Mutating a minibinder against a DUF3617 family protein

The starting design was an 85-residue minibinder that faced its target, a DUF3617 family protein from Methylobacteriaceae, mainly with its strands. All structures and binding effects here, however plausible, were computed and not measured.

Target: MLSSHGYSATITSLTGADTNSASMTGRVTREDAKEECERNSSNGEGLKPKALRACVEGTMKVEVGKSYGATADCAARSINASFGGRFMVQSDGAGSVRILDSKRQDLGGSTASGAPSIEDQFGKLCPATFERLKRKRT

Starting binder: DDDTLRRGLLMIRVSKDDDLVQVAEQVLDLAKKSGIDLNIKEARLFAIDDDDQIVLVFMIEYEGKASAKEIGKKIQKELDKALAQ

Backbone model:
Amino acid sequence: MLSSHGYSATITSLTGADTNSASMTGRVTREDAKEECERNSSNGEGLKPKALRACVEGTMKVEVGKSYGATADCAARSINASFGGRFMVQSDGAGSVRILDSKRQDLGGSTASGAPSIEDQFGKLCPATFERLKRKRT
Amino acid sequence: DDDTLRRGLLMIRVSKDDDLVQVAEQVLDLAKKSGIDLNIKEARLFAIDDDDQIVLVFMIEYEGKASAKEIGKKIQKELDKALAQ
Repeated sequence: MLSSHGYSATITSLTGADTNSASMTGRVTREDAKEECERNSSNGEGLKPKALRACVEGTMKVEVGKSYGATADCAARSINASFGGRFMVQSDGAGSVRILDSKRQDLGGSTASGAPSIEDQFGKLCPATFERLKRKRT
Repeated sequence: DDDTLRRGLLMIRVSKDDDLVQVAEQVLDLAKKSGIDLNIKEARLFAIDDDDQIVLVFMIEYEGKASAKEIGKKIQKELDKALAQ
């Protein structure tokens, strides 16, 4: 699933997986909007069914026609994330990956860093490469 | 850590008796006072009738580490205090 920080978009096309020209695009679906509307509550209360539908309709009114895309060079282990920015993906030596920004700084693992979203996007674009990186041990 | 561009739904619950324009202005002011630099030009706002309350939904784009949900919880608490006066 393509995601911007905050909510997801559904992949509608993916080409060139595991190549130097991997590309995918997506759009926010009504199901994506529903998940976002259900997840977000400022006071811990969920939306009742009628309000939930209104939230979805309002969200789709804004998101209709918008397209989100991400690209990767899987051999170089680089990704242009759907929300912008270019990142590098490398093995952490312990069964996972770390994400580096354009200044080669490790984003860390917090959701605020965007690293989980970048990791998910790279795993979609470069699935075999991603599994090889995760299997490296030091 | 560098901030990243984030998008999300900021949801604020208010009474049907509240002035929605005034409340929306208070929400934006409280966000600013909390150090959340919302780009007002990119915000979109709509209201949802949820039985006894109105839910204001701000579709926001911002730079920061906090999620829209976390921001919403903080602002909701401050708004409730301000309106209880």

On the binder's first strand, Leu9 and Met11 lay against the target's Glu36, Cys37 and Asn40, flanked by Arg7 and Arg13, which formed salt bridges to target Glu63 and Glu45. Binder Arg44, Phe46, Ile48 and Met59, on the other strands, covered a target helix from Ala51 to Val62. Each round mutated the parent, meaning the best design so far, and every mutation was in the binder.

Round 1. Arg7Asn and Arg13Asn shortened both first-strand arginines. Arg7 had engaged target Glu63 and Tyr68, and Arg13 target Asn43, Glu45 and the Gly46 backbone. The variant was predicted to bind more weakly than the parent and had no reliable pose. Asparagine lacks the charge and reach for those salt bridges, though either mutation could have been responsible.

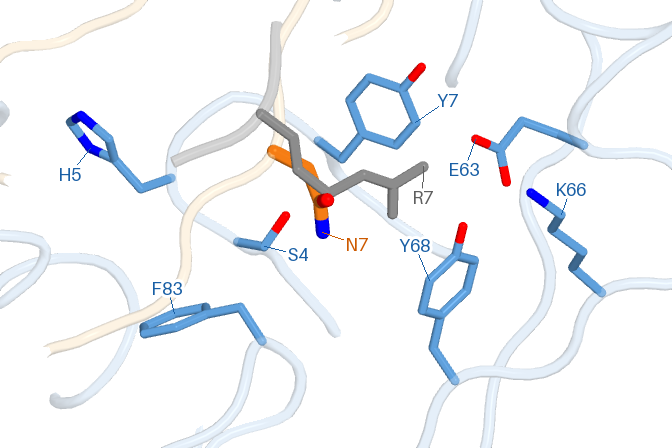
Arg7Asn near target Glu63 and Tyr68, with the old side chain gray, the new one orange and target residues blue. In every panel, a dashed line is a polar contact in that particular model; only those that persist from model to model count as bonds in the text.

Round 2. Phe46Leu replaced a second-strand ring that rested on target Cys55 and Gly58. It was expected to reduce affinity sharply, and the binder could not be placed with confidence. Glycine leaves an open patch on a helix, which a broad ring probably covered better than leucine could.

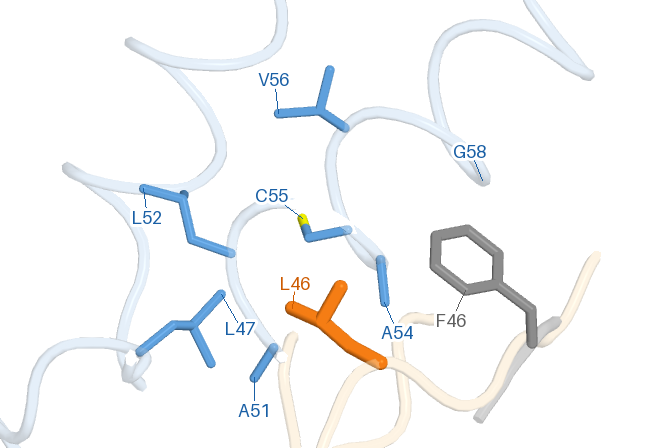
Phe46Leu overlaid on the parent's pose, near target Cys55 and Gly58.

Round 3. Lys69Leu changed a residue on the binder's second helix that only grazed target Arg39, Asn40 and Ser41. The variant scored far below the parent, with its position uncertain. Leucine may have suited this polar edge poorly, but such light contacts did not explain so large a drop.

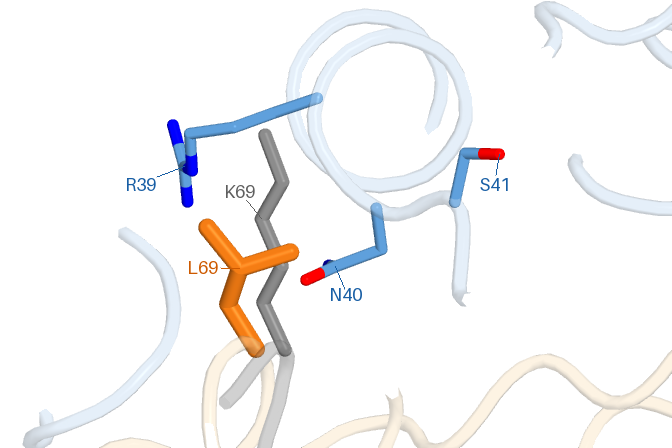
Lys69Leu overlaid on the parent's pose, beside target Arg39, Asn40 and Ser41.

Round 4. Gly8Tyr added a large ring to the first strand, where glycine had brushed target Tyr7 and Glu36. This was predicted to weaken binding, and no dependable pose emerged. The ring may have crowded the interface or the binder's own fold.

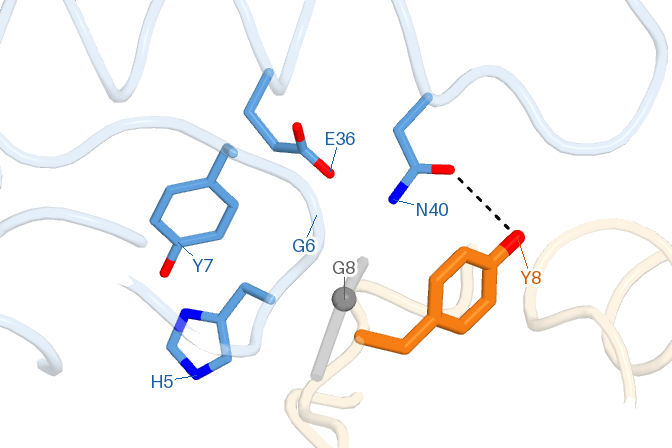
Gly8Tyr near target Tyr7, Glu36 and Asn40.

Round 5. Lys65Leu removed a charge from a binder loop in marginal contact with target Ala112. The variant was predicted to bind much more weakly, and its placement was unreliable. That faint contact offered no explanation.

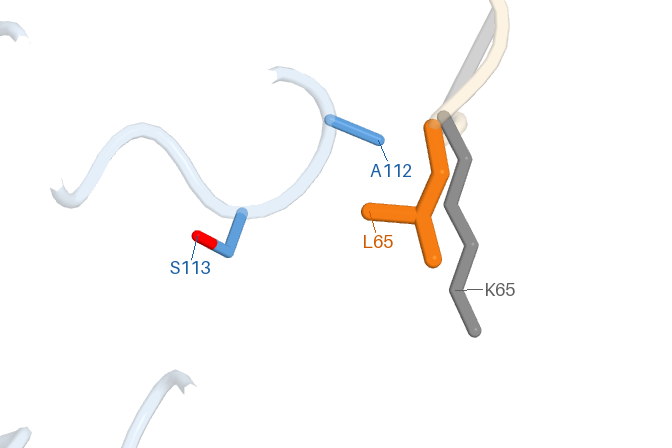
Lys65Leu overlaid on the parent's pose, near target Ala112 and Ser113.

Round 6. Ile48Ser put a small polar residue on the second strand, where isoleucine had nestled against target Ala51, Ala54 and Cys55. It scored well below the parent and gave no trustworthy pose. These small nonpolar residues probably needed a larger hydrocarbon side chain to cover them.

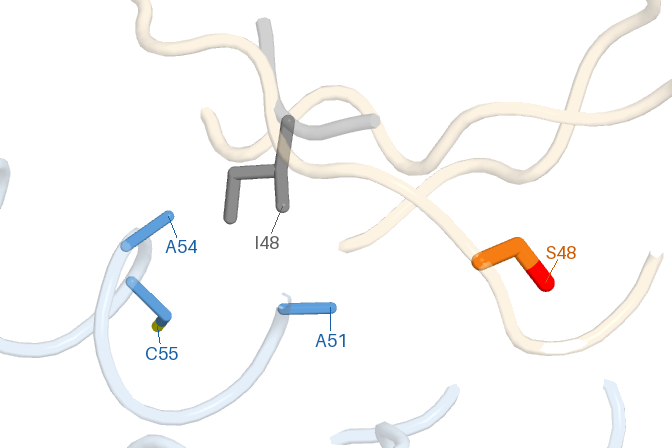
Ile48Ser overlaid on the parent's pose, facing target Ala51, Ala54 and Cys55.

Round 7. Arg13His and Phe46His altered the arginine that reached target Asn43, Glu45 and Gly46 and the ring over target Cys55 and Gly58. Together they were expected to reduce affinity greatly, leaving the pose unresolved. Histidine is shorter than arginine and more polar than phenylalanine, and either difference could have mattered.

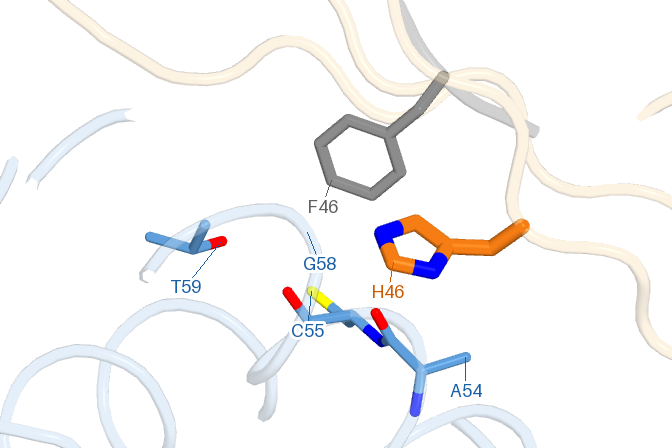
Phe46His overlaid on the parent's pose, near target Cys55 and Gly58.

Round 8. Lys74Leu changed a second-helix residue with no stable target contact. The variant was predicted to bind more tightly and became the parent. Leu74 also stayed clear of the target. Elsewhere, binder Arg13 lost its hydrogen bond to target Asn43 and its salt bridge to Glu45, and binder Lys73 left target Ser42. The contacts did not explain the gain, although leucine may have stabilized the binder's helix.

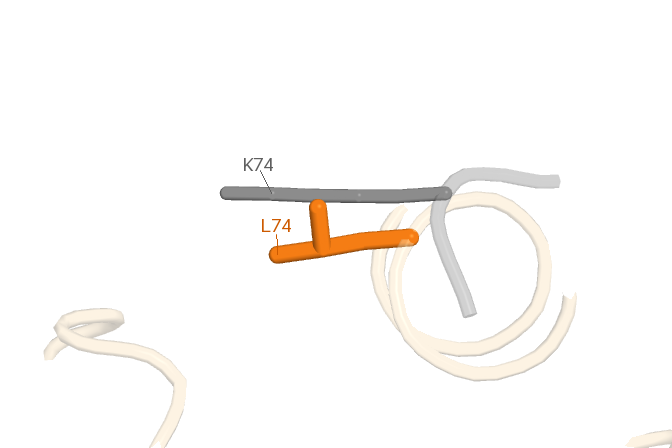
Lys74Leu, with no target residue close enough to draw.

Round 9. Leu9Gln and Met11Asn made the middle of the first strand polar. Both residues had packed against target Cys37 and Asn40, with Leu9 also reaching Glu36, and Met11 touching Leu47 and making a backbone hydrogen bond to Ser42. The pair was predicted to weaken binding severely, and no convincing pose remained. Lost nonpolar packing was the likely cause, though the two effects could not be separated.

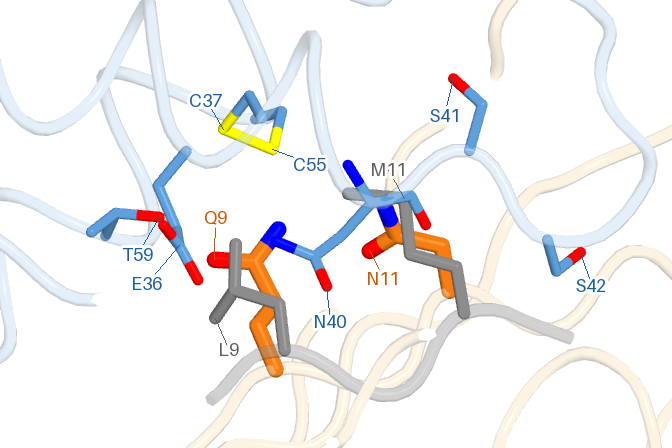
Leu9Gln and Met11Asn overlaid on the parent's pose, near target Glu36, Cys37 and Asn40.

Round 10. Thr4Ile altered the binder's N-terminal loop, where threonine by now only skimmed target His5, Phe83, Gly84 and Phe87. It scored above the parent and was carried forward. Ile4 packed against target Phe83, Phe87 and Gly114, while binder Arg6 lost its hydrogen bond to the target's Ala112 backbone. A fully nonpolar side chain probably suited the aromatic patch better.

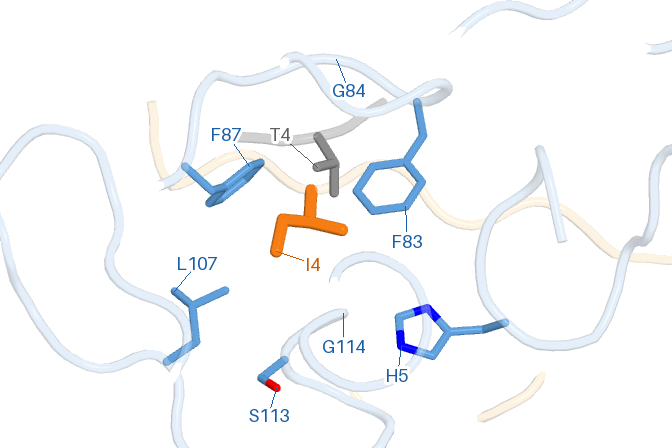
Thr4Ile near target Phe83, Phe87 and Gly114.

Round 11. Ile48Asp introduced a charge where isoleucine covered target Leu47, Ala51, Ala54 and Cys55. The variant was predicted to bind far more weakly and could not be positioned reliably. As with serine, nonpolar cover was presumably lost, and burying a carboxylate would have added a further cost.

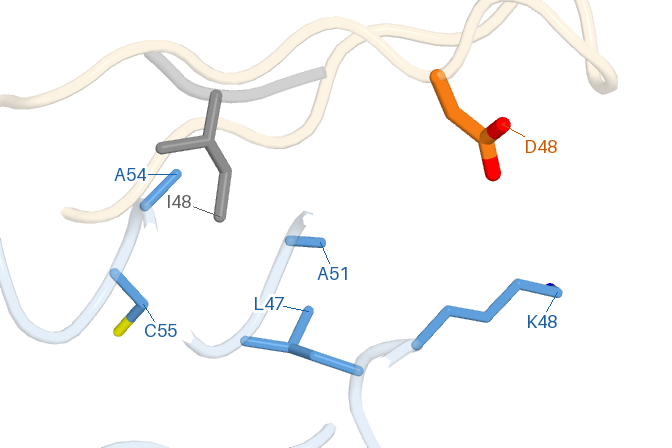
Ile48Asp overlaid on the parent's pose, near target Leu47, Ala51, Ala54 and Cys55.

Round 12. Phe46His was made alone, with the parent's ring lying on target Cys55, Gly58 and Thr59. It scored far below the parent, without a settled pose. This mutation could thus have accounted for round 7 by itself, and a smaller, polar ring seemed a poor substitute.

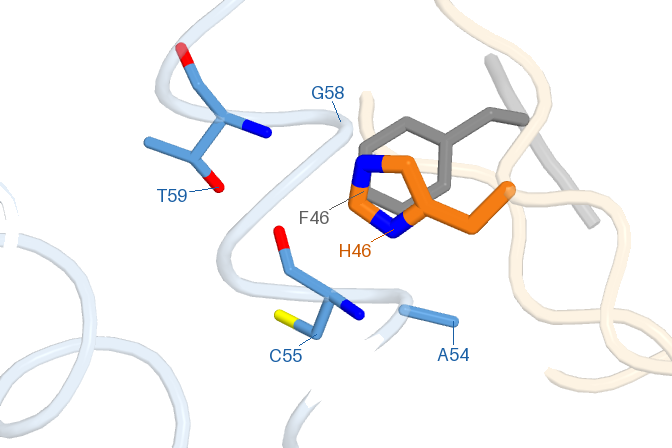
Phe46His near target Cys55, Gly58 and Thr59.

Round 13. Phe46Leu was repeated in the current parent, at the same site over target Cys55, Gly58 and Thr59. A large reduction in affinity was again expected, and the pose was doubtful. Taken with histidine, this suggested that the site needed both a flat ring and nonpolar character.

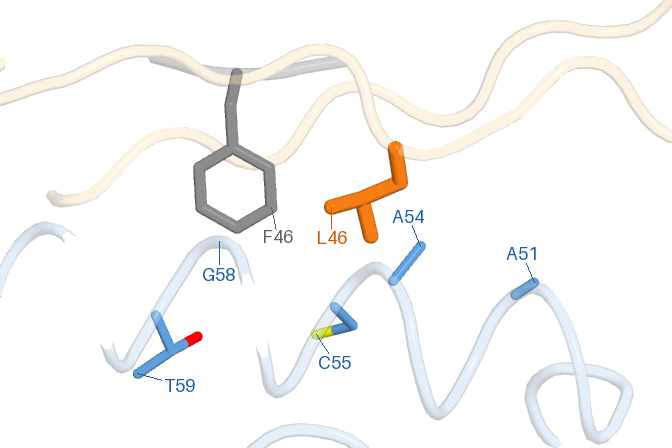
Phe46Leu overlaid on the parent's pose, against target Cys55, Gly58 and Thr59.

Round 14. Asp1Ser and Leu38Val changed the N-terminus and a second-strand residue, neither in steady contact with the target. The pair was expected to enhance affinity, and both were kept. The new residues made no lasting contact either, but binder Arg13 regained its salt bridge to target Glu45. The benefit was presumably indirect and could not be assigned to one mutation.

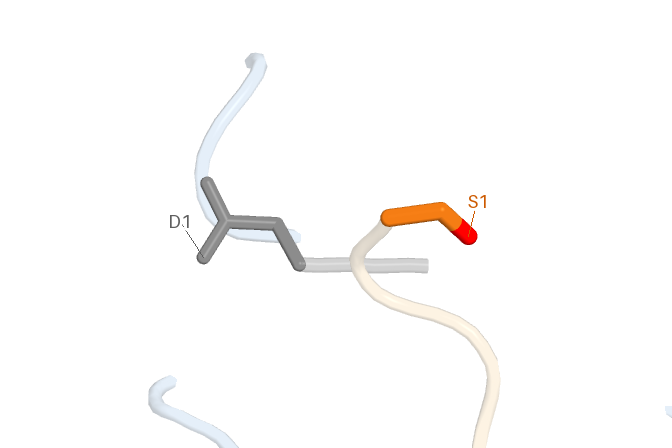
Asp1Ser with the old binder overlaid on the new pose, and no target residue close enough to draw.

Round 15. Met59Ile and Ala82Val were combined. Met59, on the third strand, had touched target Thr59, Val62 and Glu63, while Ala82, on the second helix, had no regular contact. They were predicted to strengthen binding and gave the next parent. Ile59 retained target Thr59 and Val62, and Val82 remained off the interface. Binder Arg7 gained packing on target Phe83 as Ile4 lost it, and binder Lys69 settled against target Asn40. Isoleucine may have firmed up the strand, but neither mutation was tested alone.

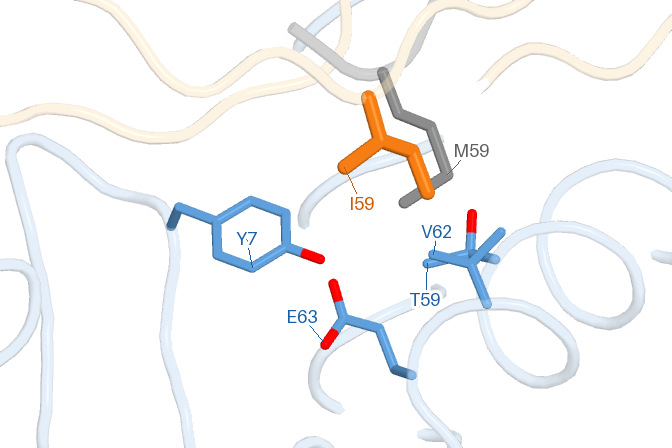
Met59Ile near target Thr59, Val62 and Glu63.

Round 16. Asp50Ile replaced a second-strand acid resting on target Ala51. The variant scored below the parent. Ile50 still touched Ala51, but binder Met11 lost target Cys37 and Leu47, and binder Ile48 also lost Leu47. The added nonpolar bulk apparently disturbed neighboring packing without finding a new partner.

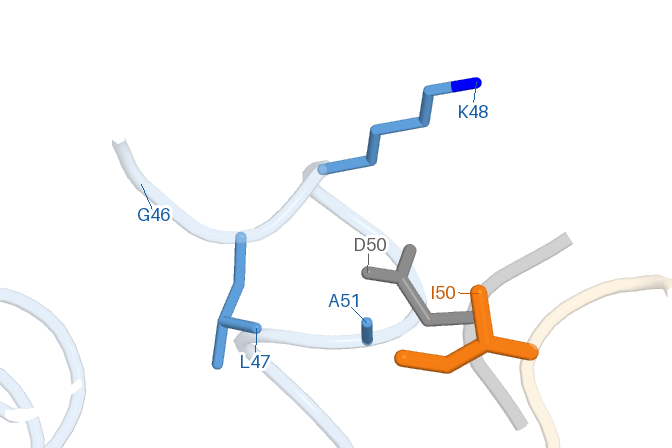
Asp50Ile near target Leu47, Lys48 and Ala51.

Round 17. Arg7Phe and Lys69His came together. Arg7 had paired with target Glu63, hydrogen-bonded to Tyr68 and packed against Tyr7 and Phe83, close to the like-charged Lys66. Lys69 had touched target Asn40, with backbone-involving hydrogen bonds to it and Arg39. The variant was predicted to bind much more weakly. The pose shifted, leaving Phe7 just grazing target His5 and Gly6, and His69 with only its packing on Asn40. Binder residues 4 to 6 also lost contacts with target Phe87, Ser4 and His5. Losing polar anchors probably let the binder slip, though each mutation's share was unknown.

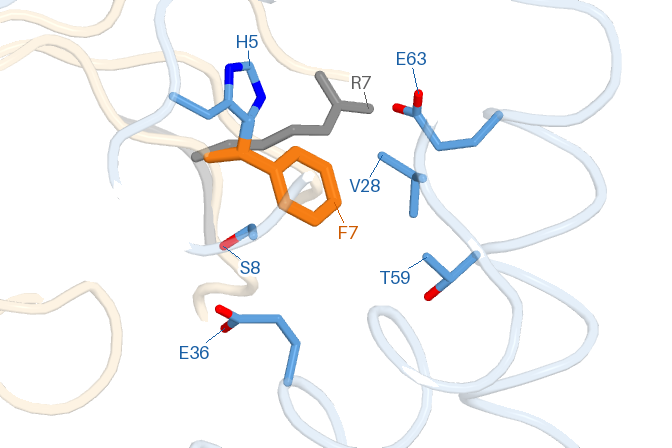
Arg7Phe with the old binder overlaid on the new pose, near target His5, Glu36 and Glu63.

The best design came from round 15 and carried Asp1Ser, Thr4Ile, Leu38Val, Met59Ile, Lys74Leu and Ala82Val. It was predicted to bind far more tightly than the starting design, with a confidently modelled interface.

Final binder: SDDILRRGLLMIRVSKDDDLVQVAEQVLDLAKKSGIDVNIKEARLFAIDDDDQIVLVFIIEYEGKASAKEIGKLIQKELDKVLAQ

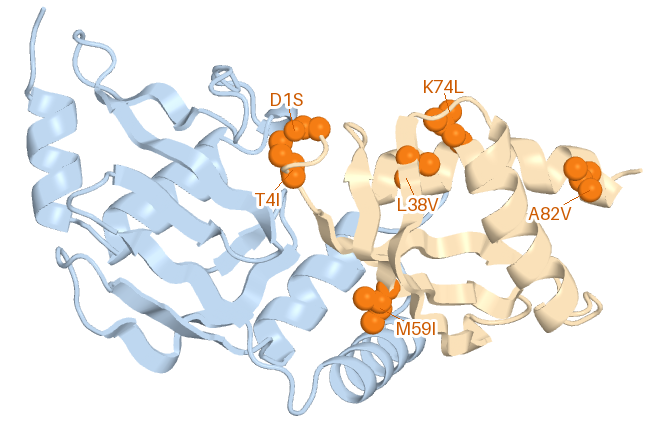
The final complex, with the target pale blue, the binder pale orange and side chains that differ from the start as orange spheres.

The predictions favored nonpolar cover for the target helix around Ala51, Ala54, Cys55 and Gly58, supplied by phenylalanine at binder position 46 and isoleucine at 48. They also favored isoleucine at binder position 4, against target Phe87. On evidence from paired mutations only, they supported Leu9 and Met11 over target Cys37 and Asn40, and Ile59 over target Thr59 and Val62.

Around this core, the predictions favored long, charged binder residues: Lys69 beside target Arg39 and Asn40 and, less certainly, Arg7 at target Glu63 and Tyr68. Binder Arg13 paired with target Glu45, although one gain came despite losing that bridge. The changes to avoid were leucine or histidine at binder position 46, small polar or acidic residues at 48, a bulky ring at 8, and nonpolar replacements for Asp50, Lys65 or Lys69.